Mutating a minibinder against a DNA repair methyltransferase

The binder covers a mostly helical surface of methylated-DNA--protein-cysteine methyltransferase from Planococcaceae, where a hydrophobic patch lies beside a stretch rich in lysine and arginine. All structures and binding outcomes here come from computer prediction, not measurement.

The target sequence is: MIKALESPIGKLYLQIDDGKLTAIYFDEPLMHLGTVAIQQDESVYENVKKQLNEYFQGERIQFDLPLSARGTLFQQSVWRQLPGISYGETISYQELANRIGNTKACRAVGQANRKNPLPIVVPCHRVIGKDKSLKGYAGSLTPIKQYLLELEQKHINSKPF

The starting binder, 63 residues long, is: QITPDEMDQYLDYFFRIAEARGGPFMFGEAYKALTPAERARVDELLRRGNAQPTPPDEDDAAQ

Here is the predicted structure of the unmutated complex.
């Protein structure tokens, strides 16, 4: 099942298979051979919609969703480390390589991070190049990544609570 | 030159070998479950990936 959701960064296309969120696309997929939709998929969609809206409003710092990120074992080992990066914080690709237990894997983890099928909810946007500090936002990050990082910084610094 | 897809497939191959020898691992543990010859092949794959020029439009992989 694929459903569209409006957001501040444009339309998001949410793929839900067997009661789990399996992909988020920023562009409408041209062809998809998903599983047969089940009733639980509709309730998962409503929960994903709710949590993403709360995130974009700055009201949610962690996601609690049934996820299934499909990929190679190496890719999954990288993506598994991403939720450990706190809201409003960033780490380098070298630090991510260190966290998976191989300091020589910096480029390989970067490639796996870029292939994350569940952006936003699995926070690949919180991994940046070593020289790409927050003060160097313009022109060095993708527009979506820059938006997400600025959103998180804005709400941490505004501290409504 | 090795593509991102080839890198993922080669690393997955060695990760599956390590998993078969002792169950699920973090990559660092999987690496240690390999033989010295297998580790040397992984090290060469990682070195080749690190030595490649940054692809166009890949702003996060610039090292």
């Amino acid at each position: 099942m694929i459903k569209a959701l409006e957001s501040p960064i444009g339309k998001l296309y949410l793929q839900i298979d067997d009661g789990k969120l399996t992909a988020i696309y920023f562009d409408e997929p041209l062809m998809h051979l998903g599983t047969v939709a089940i009733q639980q998929d509709e309730s998962v969609y409503e929960n994903v919609k709710k949590q993403l809206n709360e995130y974009f409003q700055g009201e949610r710092i962690q996601f609690d969703l049934p996820l299934s990120a499909r990929g190679t074992l190496f890719q999954q080992s990288v993506w598994r480390q991403l939720p450990g990066i706190s809201y409003g914080e960033t780490i380098s690709y070298q630090e991510l390589a260190n966290r998976i237990g191989n300091t020589k894997a910096c480029r390989a983890v970067g490639q796996a991070n870029r292939k994350n099928p569940l952006p936003i909810v699995v926070p690949c946007h919180r991994v940046i190049g070593k020289d790409k500090s927050l003060k160097g936002y313009a022109g060095s990050l993708t527009p979506i990544k820059q938006y997400l990082l600025e959103l998180e910084q804005k709400h941490i610094n505004s501290k409504p609570f | 030159q090795i593509t991102p897809d080839e890198m993922d497939q080669y690393l997955d191959y060695f990760f599956r070998i390590a998993e078969a020898r002792g169950g699920p691992f973090m990559f660092g543990e999987a690496y240690k479950a390999l033989t010295p010859a297998e580790r040397a092949r992984v090290d060469e794959l990682l070195r080749r990936g690190n030595a490649q020029p940054t692809p166009p439009d890949e702003d996060d992989a610039a090292q």

Each mutant is built on, and compared with, the best design so far, called the baseline. All mutations are in the binder.

We begin with F to S at position 27, in helix 2, where the ring rests against target F74, I100 and N102. The predicted interface is less stable, and no reliable pose emerges. Serine is probably too small and polar to replace the ring.

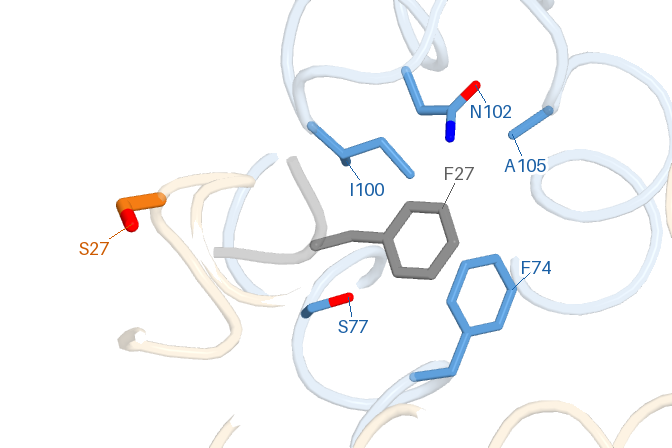
F to S at position 27, overlaid on the baseline pose near target F74, I100 and N102, with the old side chain gray, the new one orange and target residues blue. In every panel, a dashed line is a polar contact in that particular model; a bond that most other predictions lack is treated as absent in the text.

Next is T to P at position 54, a loop residue that grazes target R107. The interface is predicted to rate about the same, so the baseline stays. The mutant's pose is uncertain, leaving no contacts to interpret.

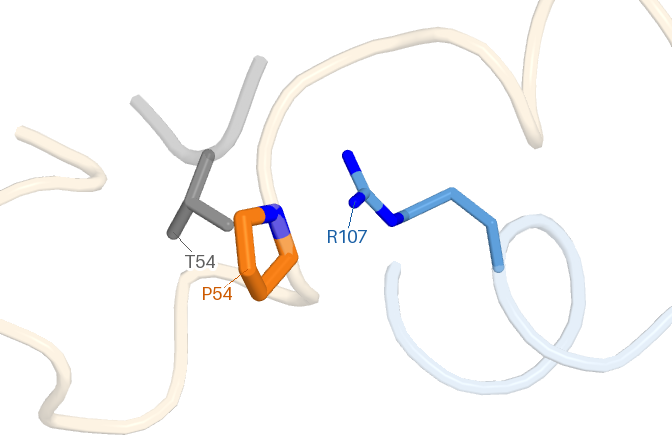
T to P at position 54, overlaid on the baseline pose beside target R107.

G to I at position 28 changes a helix 2 residue whose backbone hydrogen-bonds to that of target I100. Modelled binding moves downward. No dependable pose results, but a branched side chain plausibly obstructs such a close approach of backbones.

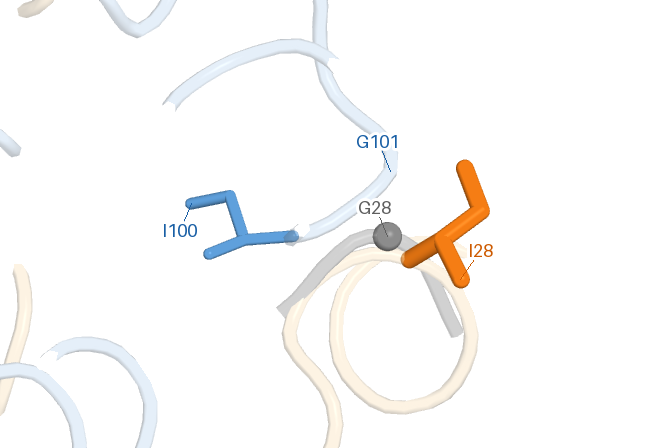
G to I at position 28, with target I100 and G101.

L to Y at position 46 alters a helix 3 contact with target K104 and A105. This mutant underperforms the baseline in the prediction. Its placement is unresolved, and tyrosine may be too bulky for the space leucine fills.

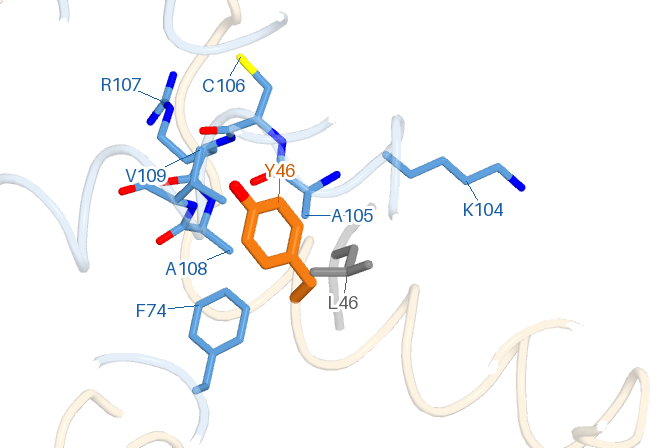
L to Y at position 46, overlaid on the baseline pose near target F74, K104 and A105.

D to L at position 12 replaces a helix 1 aspartate that touches target T72 and hydrogen-bonds to the backbone of L73. The computed interface is less stable, with no convincing pose. Leucine's side chain cannot accept that hydrogen bond, which likely helps position the helix.

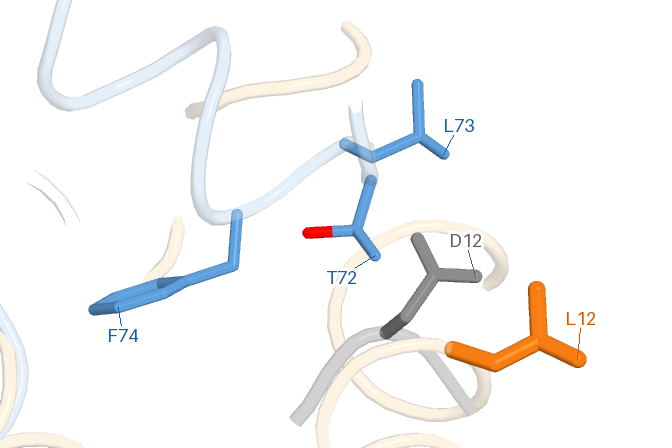
D to L at position 12, overlaid on the baseline pose near target T72, L73 and F74.

G to F at position 49 falls in helix 3, where glycine only brushes target R107. The predicted interface rates better, and this becomes the baseline. F49 lies against target R107, A108 and Q111 and makes a backbone hydrogen bond to R107, although binder R16 loses contact with target L73. The ring probably fills vacant space, since even polar residues offer carbon stems for packing.

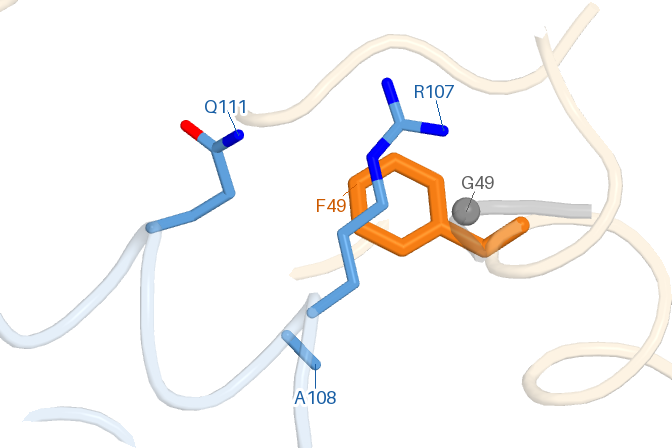
G to F at position 49, with target R107, A108 and Q111.

The next mutant combines Y to L at position 31, in helix 2, with R to D at position 47, in helix 3. The tyrosine skims target N102, and the arginine has no lasting target contact. Modelled binding moves sharply upward, and both mutations are kept. L31 still only skims N102, while D47 forms a salt bridge with target K104, which binder D43 gives up. Binder R16 regains target L73, binder F25 meets target L73 and Q76, and binder L46 leaves target A105. Reversing a positive charge near lysine plausibly helps, but neither mutation is tested alone.

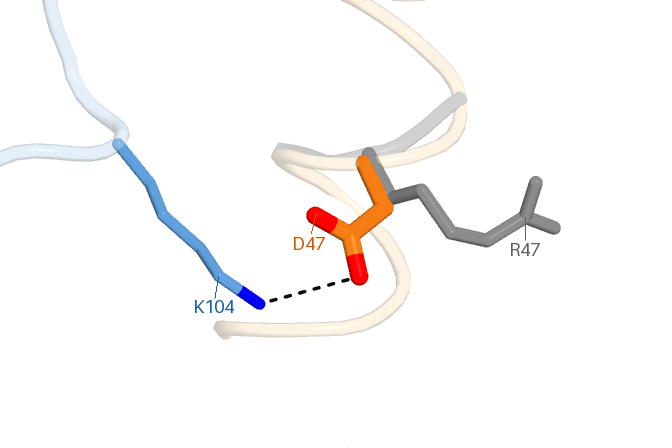
R to D at position 47, with target K104.

L to G at position 11 comes with F to T at position 15, both in helix 1. Both original residues contact target F74, and F15 also reaches target L73 and S77. The mutant is predicted to fall far short of the baseline and has no trustworthy pose. Lost hydrophobic packing is a likely cause, and glycine may loosen the helix, though the two mutations' effects cannot be separated.

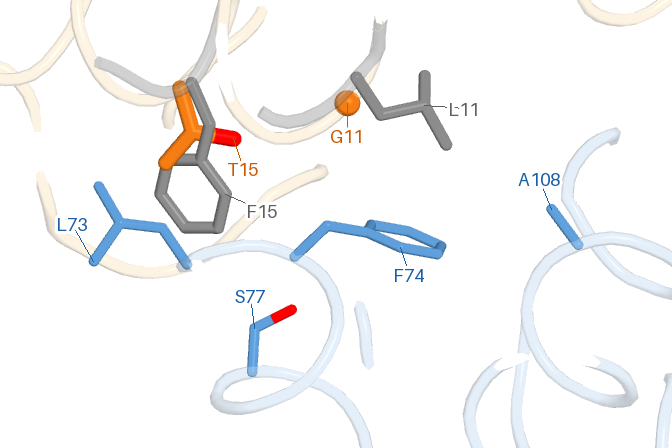
L to G at position 11 and F to T at position 15, with target L73, F74 and S77.

Q to V at position 63 changes the terminal residue, which lightly touches target F26, R114, C124 and H125. The modelled interface is about as stable as before, so the baseline stands. Valine settles among target residues including F26, P119 and L148, its backbone bonds to target T142, and the backbone of binder P53 bonds to target R107. The cost of ordering a flexible tail may offset these gains.

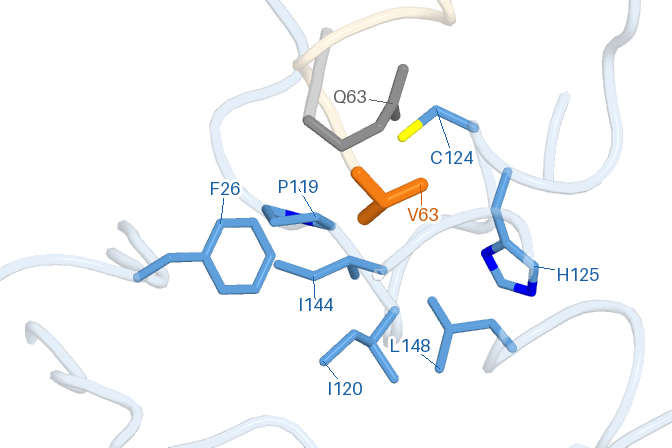
Q to V at position 63, with target F26, P119, C124, H125 and L148.

E to W at position 58 affects a tail residue whose backbone hydrogen-bonds to target R114. The computed interface rates worse. Tryptophan lies along target R107, Q111 and R114, while binder F25 loses target L73, Q76 and S77. That distant loss, or removing an acid near two arginines, may outweigh the new packing.

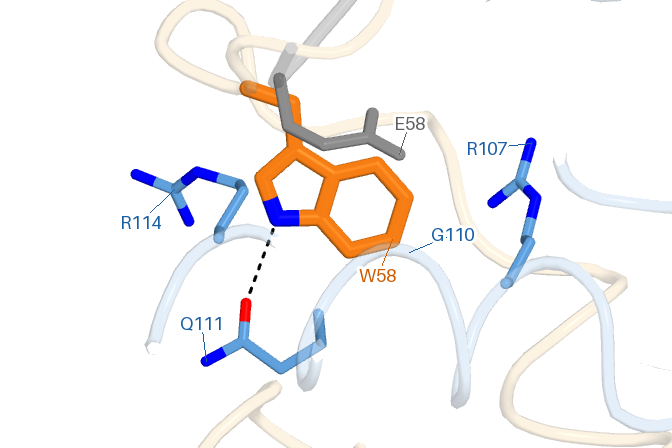
E to W at position 58, with target R107, Q111 and R114.

E to I at position 19 changes a helix 1 residue at the fringe of target L73. Predicted binding moves upward, making this the baseline. Isoleucine also hardly reaches L73, so local contacts do not explain the gain. Elsewhere, binder M26 meets target G101, and binder P53 and E58 add hydrogen bonds to target R107 and Q111 respectively, suggesting an indirect effect.

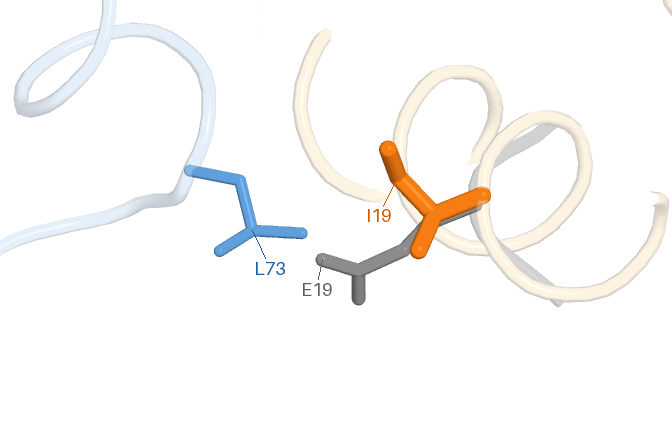
E to I at position 19, with target L73.

D to A at position 5 is paired with A to M at position 61. The helix 1 aspartate forms a salt bridge with target K115, and the tail alanine grazes target R114 and T142. In the prediction, this mutant performs like the baseline and is not kept. The bridge disappears, while methionine contacts target F26, H125 and K145. The effects may cancel, or both may be small.

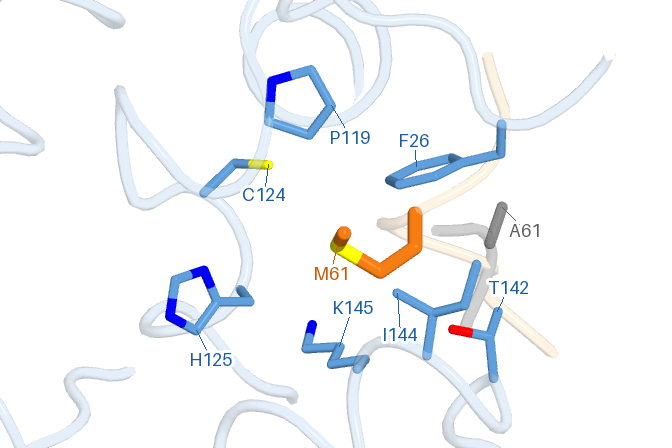
A to M at position 61, with the baseline binder overlaid on the new pose near target F26, H125 and K145.

Q to H at position 63 returns to the terminus, now loosely touching target F26, R114 and P119. Predicted interface stability is about unchanged, and the baseline stays. Histidine contacts target C124. As with valine, the outcome suggests that contacts here count for little.

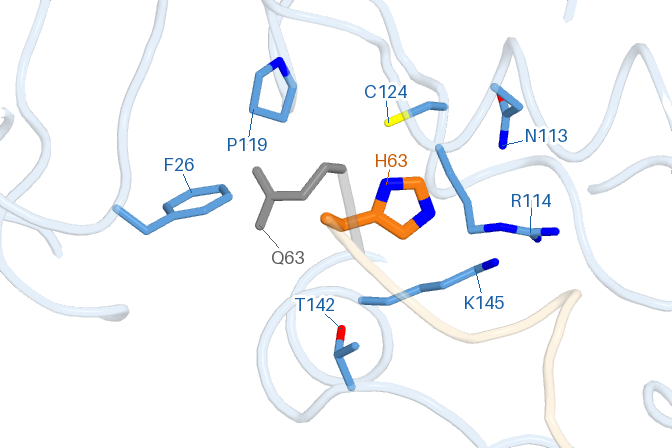
Q to H at position 63, with target F26, R114, P119 and C124.

D to F at position 59 replaces a tail residue that forms a salt bridge with target K135 and meets target Y93 through packing and a backbone hydrogen bond. The modelled interface rates about equal, so aspartate stays. The ring contacts target Y93, R107 and G110, perhaps trading polar interactions for comparable packing.

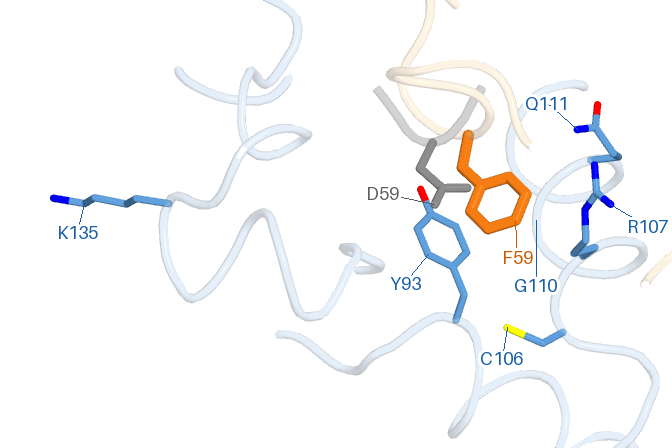
D to F at position 59, with target Y93, R107, G110 and K135.

E to T at position 58 removes a glutamate that now has a salt bridge to target R107 and hydrogen bonds to Q111 and R114. Computed binding moves neither up nor down, and the baseline holds. Threonine only brushes R114 and binder M26 loses target G101, but binder N50 and T54 gain hydrogen bonds to R107 that may compensate. Charge loss alone therefore seems insufficient to explain the tryptophan result.

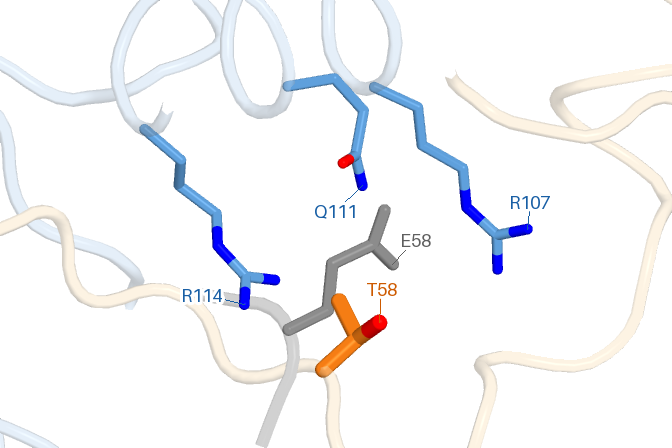
E to T at position 58, with target R107, Q111 and R114.

R to K at position 16 changes a helix 1 residue that leans on target L73. The mutant is predicted to perform like the baseline, which is retained. Lysine keeps the contact, probably because either long side chain supplies a suitable carbon stem.

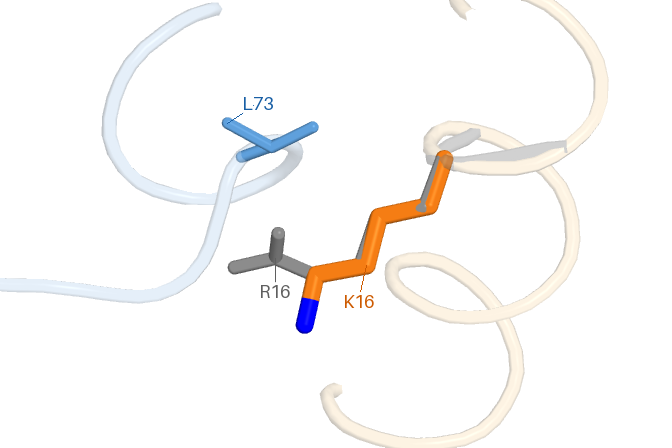
R to K at position 16, with target L73.

The best design carries E to I at position 19, Y to L at position 31, R to D at position 47 and G to F at position 49. It has a confidently modelled interface and is predicted to bind far better than the start.

Its sequence is: QITPDEMDQYLDYFFRIAIARGGPFMFGEALKALTPAERARVDELLDRFNAQPTPPDEDDAAQ

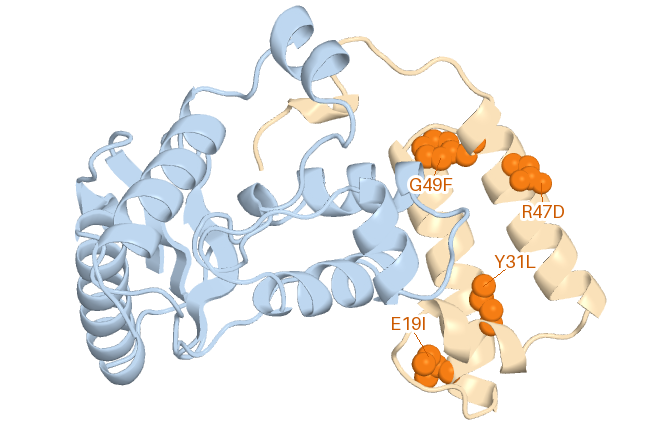
The final complex, with the target pale blue, the binder pale orange and the side chains that differ from the start as orange spheres.

For this target, the predictions favor hydrophobic binder residues L11, F15 and F27 over the patch formed by target L73, F74 and I100, supported by a hydrogen-bonding aspartate at binder position 12 and glycine at 28. Along target K104 to Q111, they favor leucine at binder position 46 and an aromatic ring at 49. They also favor aspartate at 47 together with leucine at 31, and isoleucine over glutamate at 19. The tail tolerates several substitutions without predicted benefit, even when contacts multiply. The changes to avoid are shrinking the hydrophobic anchors, removing the hydrogen bond at 12, and adding bulk at 28, 46 or 58.